The target was a putative bacterial O-methyltransferase.

Target sequence: MADMTMLSDALTTYIHDHTTPEPDLFEQLRVETHAKLENPQMQVGRVEGRFLELMVKVTGARRVLEVGTFSGYSSLAMAAGLPEDGKLITCDIDPVATEIAQRYWDRSPWGHKIELRLGQAEDTLRALNGAGERFDLVFLDADKGGYVGYFELALEMLPVGGVILADNTLWSGRVLDPKSDSDRAIVRFNDHVKNEPRVEQVLLSVRDGIMFCRKLS

Starting minibinder: SKILLRLYKFVSENESQREAFKLIRKFGERLGFEDLRELDRNITEENLDDIIKLYMEFKREKERQ

The predicted pose of the binder on its target:
Amino acid sequence: MADMTMLSDALTTYIHDHTTPEPDLFEQLRVETHAKLENPQMQVGRVEGRFLELMVKVTGARRVLEVGTFSGYSSLAMAAGLPEDGKLITCDIDPVATEIAQRYWDRSPWGHKIELRLGQAEDTLRALNGAGERFDLVFLDADKGGYVGYFELALEMLPVGGVILADNTLWSGRVLDPKSDSDRAIVRFNDHVKNEPRVEQVLLSVRDGIMFCRKLS
Amino acid sequence: SKILLRLYKFVSENESQREAFKLIRKFGERLGFEDLRELDRNITEENLDDIIKLYMEFKREKERQ
Repeated sequence: MADMTMLSDALTTYIHDHTTPEPDLFEQLRVETHAKLENPQMQVGRVEGRFLELMVKVTGARRVLEVGTFSGYSSLAMAAGLPEDGKLITCDIDPVATEIAQRYWDRSPWGHKIELRLGQAEDTLRALNGAGERFDLVFLDADKGGYVGYFELALEMLPVGGVILADNTLWSGRVLDPKSDSDRAIVRFNDHVKNEPRVEQVLLSVRDGIMFCRKLS
Repeated sequence: SKILLRLYKFVSENESQREAFKLIRKFGERLGFEDLRELDRNITEENLDDIIKLYMEFKREKERQ
């Protein structure tokens, strides 16, 4: 039985060919990420990037929170979907990757909407929540061991109808036979969401799995 | 790394985040490193105090120019 995350090369190409092209700046960022950073595969791909932009547009999100910046591709993709007065706050602990992110945001038409917070994600999220910050859409793409905590903090900062998207929730199939701490953390997160009555969700087979949650209460 | 983040936070006490990135990049170049990745690989808990001293000398030279 074929799984969408196990697509043939031909179907993968077909999907790419039928997805809106992105500005050249995104490809330039991808090239520098691969040239200069360890684990460049952590950068989301074009299909997921266009999906994230569309989610911002479709939800009408004006304020977005991203947990896990890396080299800033997904930040830029989501910022491209924001209205003129929209804002994206993104957080990460890594100054190396995020220095690249800042340079590319500065070169883009949307970077003025992006604010980077360097520090531990949990500390950043608690500070935002304590300051009364609220968001319409939250994207989780950071350390897997923190996902449950980030999800709980995100729910406090979202209204009813707000959205959480969590990346890597199929985890290259390792969710079926978890062995590492990260493998088990993703399984715990997926089970946590399944048992959370405040959300409705679909686990999407986009790239490495996106848990798409909508807040009910 | 955690150590580079500590240097970044020290620099950003008196600079915008964007300016802190620029200063640290130029400082790393002064030390002979190609980029922030190479600086990150060479900064450690043991040498952080010495690196901070070198940064303060670098900053003073910039201010005299």

All structures and binding effects described here were computed, and none was measured.

## Candidate 1

S12M and R30K changed two binder residues that had no stable contact with the target. The pair was predicted to be helpful, and this candidate became the incumbent. Neither new residue engaged the target steadily. Elsewhere, binder Leu36 gained contact with target Val96, while binder Leu5 left target Pro95. These shifts did not clearly explain the gain.

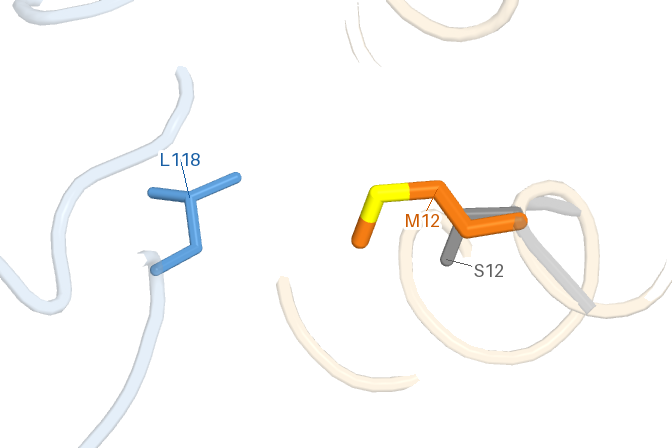
S12M near target Leu118, with the old side chain gray, the new one orange and the target blue. Dashes in these pictures mark polar contacts in a single prediction; the description keeps to bonds found in a majority of the models.

## Candidate 2

Y8M replaced a tyrosine that lacked steady contact in the incumbent. F21L replaced a ring lying against target Pro95, Thr98, Glu99, Gln102, Leu116 and Leu118. The candidate came out behind in the prediction. Binder Met8 reached target Pro95, but the smaller Leu21 kept only target Pro95, Glu99 and Gln102. The lost coverage may have been costly in this background.

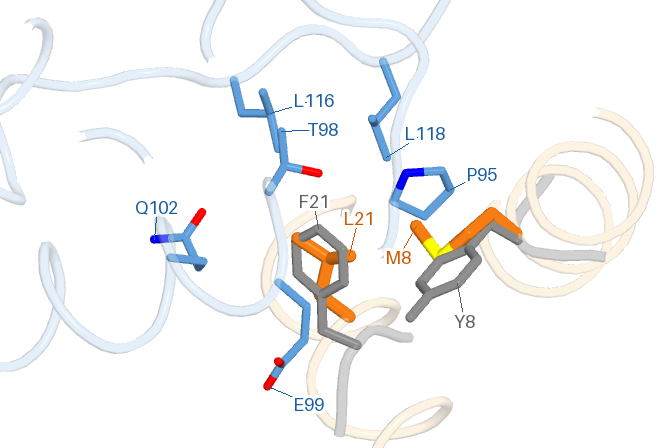
F21L and Y8M with target Pro95, Glu99, Gln102 and Leu118.

## Candidate 3

Y8M returned alongside Q17V, which replaced a glutamine that touched target Leu116 and hydrogen-bonded to its backbone. Predicted to bind better, this candidate became the incumbent. Binder Val17 kept the contact without the hydrogen bond, and binder Met8 and Leu5 met target Pro95. Nonpolar side chains probably suited this hydrophobic patch, though neither mutation was tested alone.

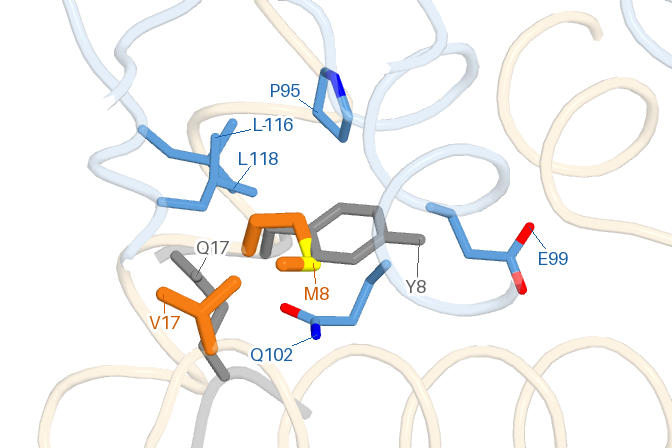
Q17V and Y8M beside target Pro95, Leu116 and Leu118.

## Candidate 4

L4M and L36Y replaced leucines resting on target Pro95 and Glu99, respectively. The calculation disfavored the pair. Both replacements kept the same partners, so the flexible methionine and bulky tyrosine may simply have fitted less well.

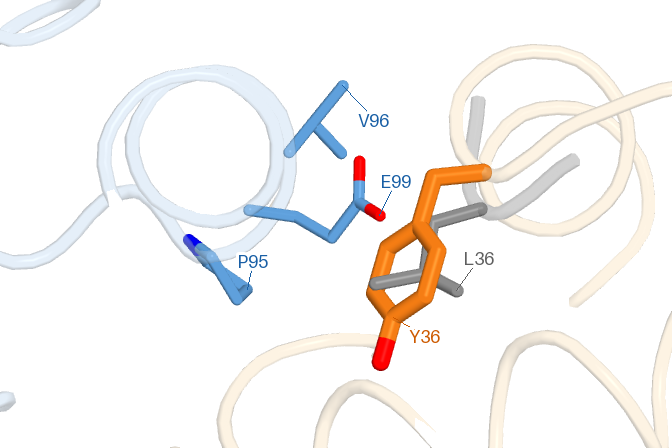
L36Y near target Pro95, Val96 and Glu99.

## Candidate 5

L5Q, M12F, R18K and F21Q came together. Binder Leu5 had touched target Ile93, Pro95 and Leu118, the last also grazed by binder Met12. Binder Arg18 had met target Gln102 and formed a salt bridge with target Asp106, while binder Phe21 spanned the central patch. The candidate was far inferior by the score, with no reliable bound arrangement. Placing polar glutamines on hydrophobic surface was a plausible cause.

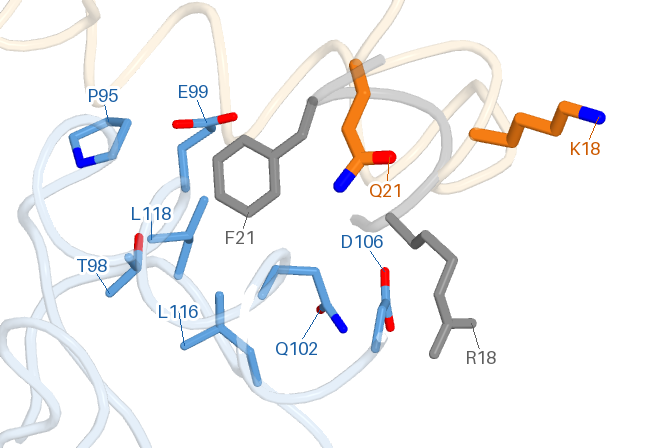
F21Q and R18K, overlaid on the incumbent's pose, with target Pro95, Gln102 and Asp106.

## Candidate 6

R18K and F21Y altered the same salt bridge and central ring, now with R25E and R37K. Binder Arg25 had paired with target Glu99, and binder Arg37 had touched target Val96 and hydrogen-bonded to the backbone of target Lys36. Predicted binding was far worse, and the binder's placement became uncertain. Repulsion between binder Glu25 and target Glu99 may have contributed.

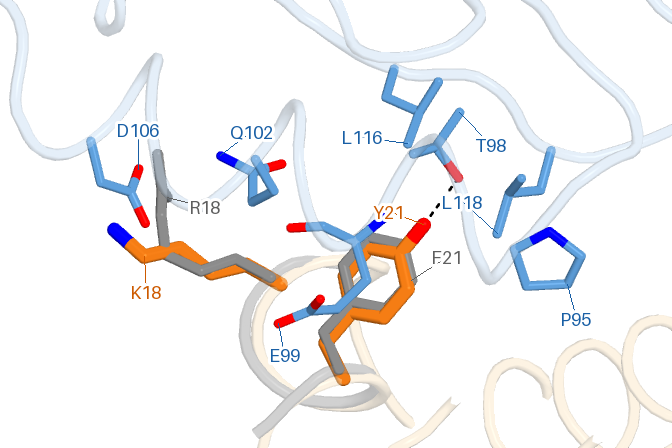
F21Y and R18K among target Pro95, Glu99, Gln102 and Asp106.

## Candidate 7

L5E and F21R put charges at binder positions contacting target Pro95 and Leu118. R37D reversed a charge beside target Lys36 and Val96, and I51F lay outside the interface. The calculation strongly disfavored the set and gave no dependable complex. Burying charges against nonpolar surface probably carried a heavy desolvation cost.

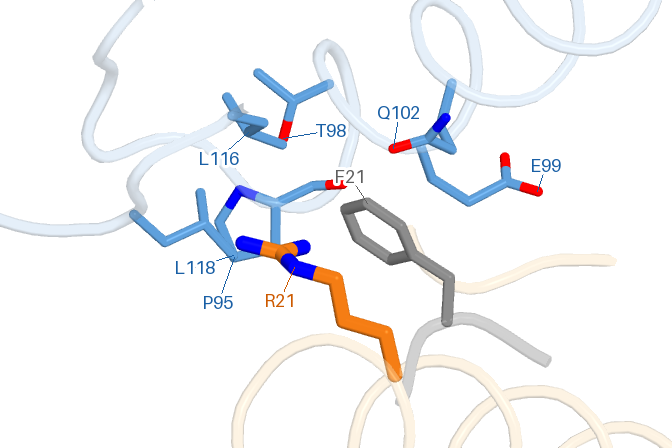
F21R, superimposed on the incumbent's pose, with target Pro95, Glu99 and Leu118.

## Candidate 8

L5F enlarged the residue on target Ile93, Pro95 and Leu118, and L36P replaced a leucine on target Glu99. Together they were predicted to be harmful. Those contacts all survived, and binder Phe5 also reached target Gly119, so lost contacts were not the explanation. Proline, which lacks a backbone amide hydrogen, may have strained the binder's third helix.

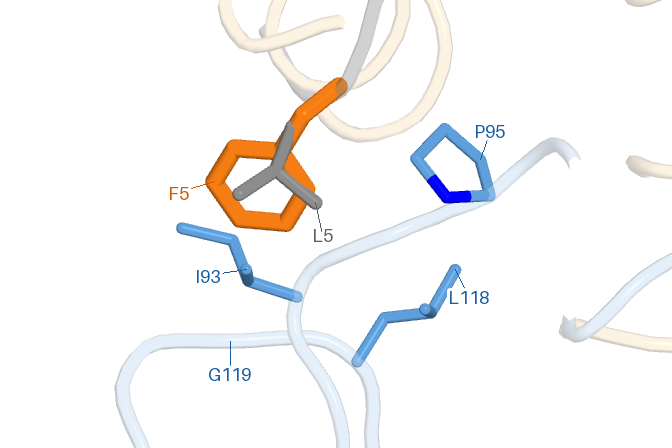
L5F with target Ile93, Pro95, Leu118 and Gly119.

## Candidate 9

F21Q exchanged the central ring for an amide, while K53D changed a residue away from the target. This candidate fell far behind in the prediction. Binder Gln21 hydrogen-bonded to the backbone of target Thr98 and touched target Gln102, but lost the ring's other partners. Binder Met8 also left target Pro95. The hydrogen bond apparently could not replace the hydrophobic packing.

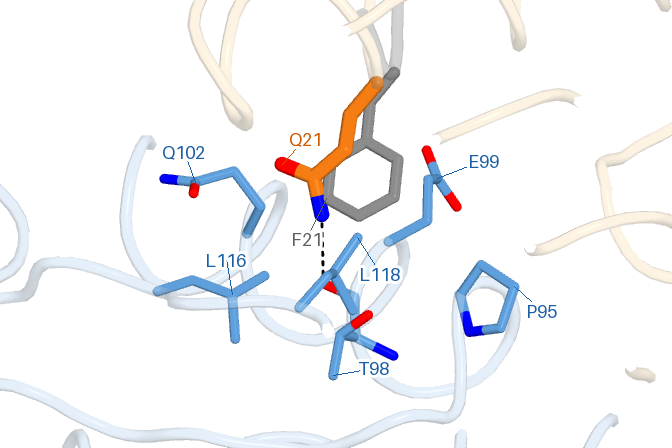
F21Q with target Pro95, Thr98, Gln102 and Leu118.

## Candidate 10

F21L again shortened the central side chain, this time with M12E, I24V and L31N. Binder Met12 had only brushed target Leu118, and binder Ile24 and Leu31 had no lasting target contact. The candidate came out ahead in the prediction and became the incumbent.

Binder Leu21 again touched only target Pro95, Glu99 and Gln102, and the other replacements added no contacts. However, target Leu118 gained packing from binder Val17 and a backbone hydrogen bond from binder Lys9, while binder Arg25 settled against target Arg103. These gains may have offset the smaller side chain, though no single mutation could be credited.

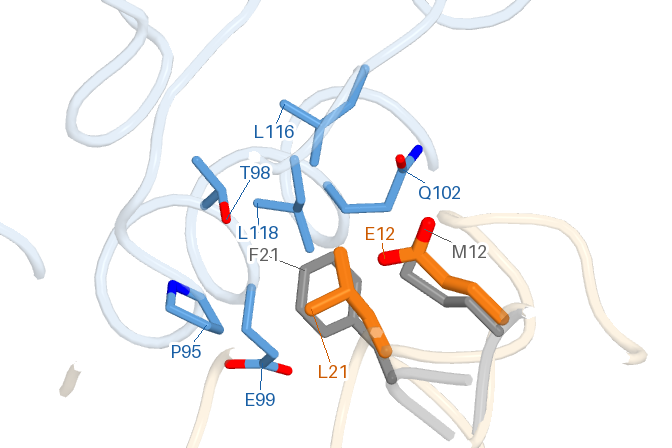
F21L and M12E near target Pro95, Glu99, Gln102 and Leu118.

## Candidate 11

S1E and E12D changed residues that skimmed the target, the first at Asp94 and Pro95, the second at Leu118. L5A trimmed the leucine on target Ile93 and Pro95, and R18F replaced the partner of target Asp106. The set was predicted to be very harmful, and no convincing pose emerged. Losing both nonpolar bulk and a salt bridge was the likely reason.

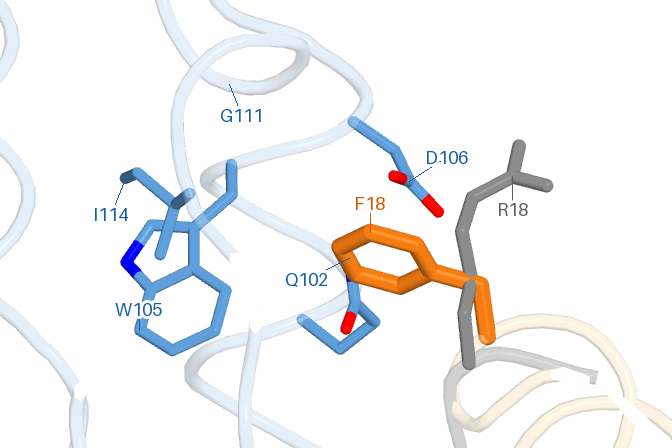
R18F, placed on the incumbent's pose, with target Gln102, Trp105 and Asp106.

## Candidate 12

L21R changed the leucine on target Pro95, Glu99 and Gln102, and D40N changed the aspartate on target Val96. The pair was predicted to bind far worse, without a settled orientation. Despite the nearby glutamate, arginine probably suited this largely nonpolar site poorly, consistent with candidate 7.

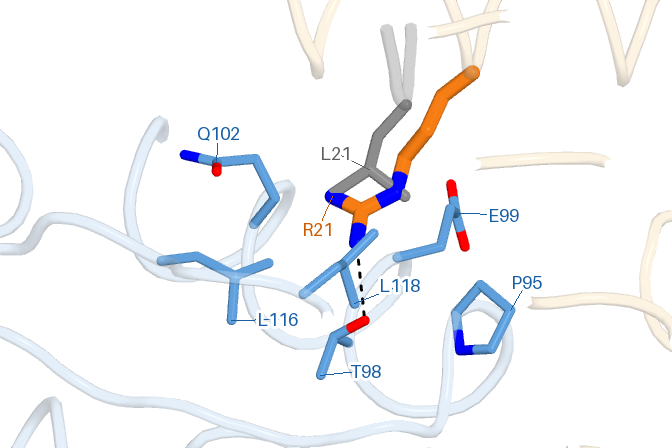
L21R among target Pro95, Glu99, Gln102 and Leu116.

## Candidate 13

L5G, R18Y, R25M and R37F removed the leucine on target Ile93 and Pro95, the arginines paired with target Asp106 and Glu99, and the arginine against target Lys36 and Val96. By the score, the result was far inferior. The binder could not be placed reliably, plausibly because packing and charge pairing were sacrificed together.

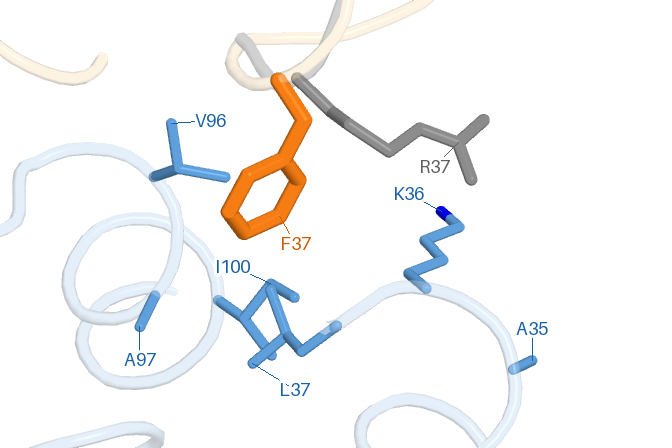
R37F, mapped onto the incumbent's pose, with target Lys36, Val96 and Ile100.

## Candidate 14

R18E reversed the charge beside target Gln102 and Asp106, accompanied by K53D outside the interface. The calculation disfavored this candidate. Binder Glu18 still touched target Gln102 but now faced the like charge of target Asp106. Attraction had probably become repulsion, although K53D could also have mattered.

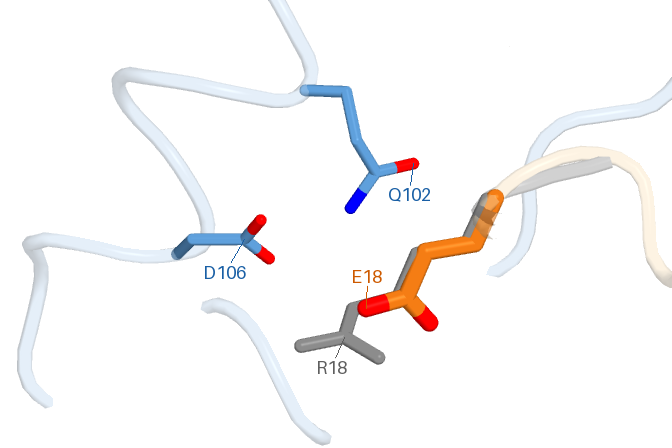
R18E beside target Gln102 and Asp106.

## Candidate 15

L4V altered a contact with target Pro95, V17I those with target Leu116 and Leu118, R18A those with target Gln102 and Asp106, and D40V that with target Val96. The prediction put this candidate far behind and left its pose unresolved. The missing salt bridge was one possible cause among several.

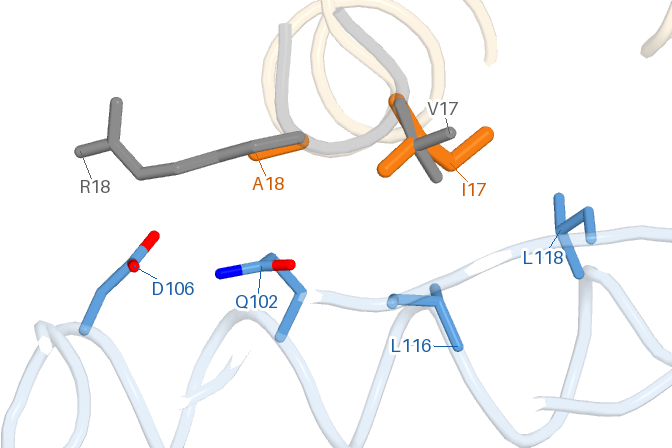
V17I and R18A with target Gln102, Asp106, Leu116 and Leu118.

## Candidate 16

S1N replaced the serine grazing target Asp94 and Pro95, and L5I reshaped the side chain on target Ile93 and Pro95. Predicted binding was worse. Binder Asn1 made no steady contact, and binder Ile5 kept only target Pro95. Target Leu118 also lost its contacts with binder Met8 and Lys9. Branching closer to the backbone may have shifted how the first helix sat.

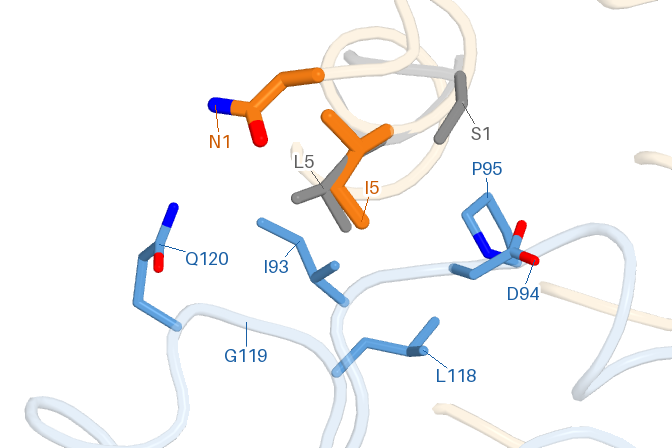
L5I and S1N near target Ile93, Asp94, Pro95 and Leu118.

## Candidate 17

L4S replaced a leucine on target Pro95, and L36I replaced one on target Val96 and Glu99. The calculation strongly disfavored the pair, yielding no trustworthy complex. The small, polar serine probably covered the proline poorly, though the isoleucine may have contributed.

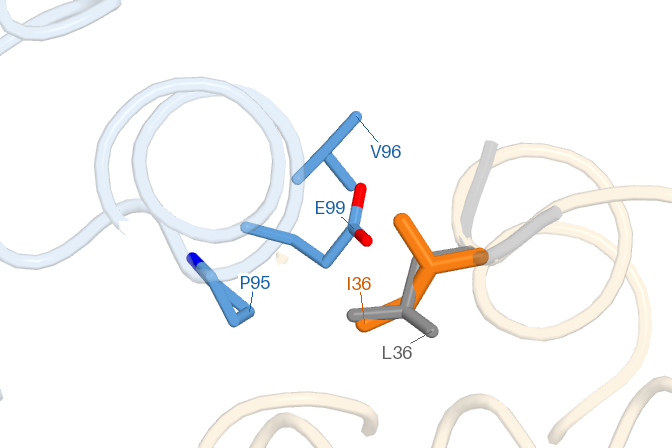
L36I with target Pro95, Val96 and Glu99.

## The resulting design

Candidate 10 was the best overall and was predicted to bind far better than the start. It carried Y8M, S12E, Q17V, F21L, I24V, R30K and L31N.

Final sequence: SKILLRLMKFVEENESVREALKLVRKFGEKNGFEDLRELDRNITEENLDDIIKLYMEFKREKERQ

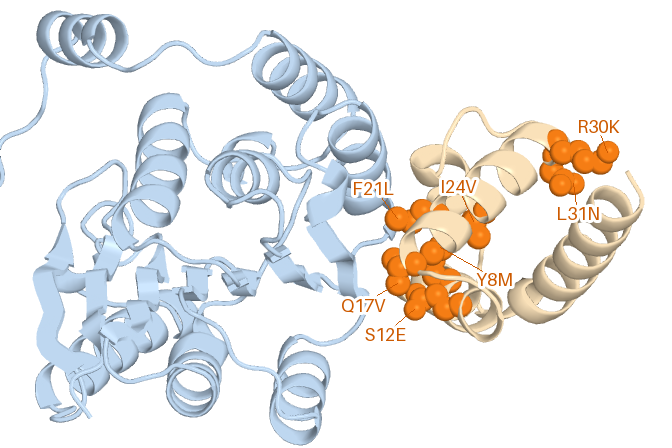
The final complex, with the target pale blue, the binder pale orange and side chains differing from the start as orange spheres.

The predictions favored nonpolar coverage of target Ile93, Pro95, Leu116 and Leu118 by binder Leu4, Leu5, Met8, Val17 and residue 21. That central position accepted phenylalanine or, with suitable accompanying mutations, leucine. Around this patch, the favored design paired binder Arg18 with target Asp106 and binder Arg25 with target Glu99. Binder Lys9 hydrogen-bonded to the backbone of target Leu118, and binder Leu36, Arg37 and Asp40 covered target Val96.

Because mutations always came in groups, lessons about single positions remained inferences. On the binder, the predictions argued against polar or charged residues at 21, replacing the leucines at 4, 5 and 36, and giving up positive charge at 18 and 25.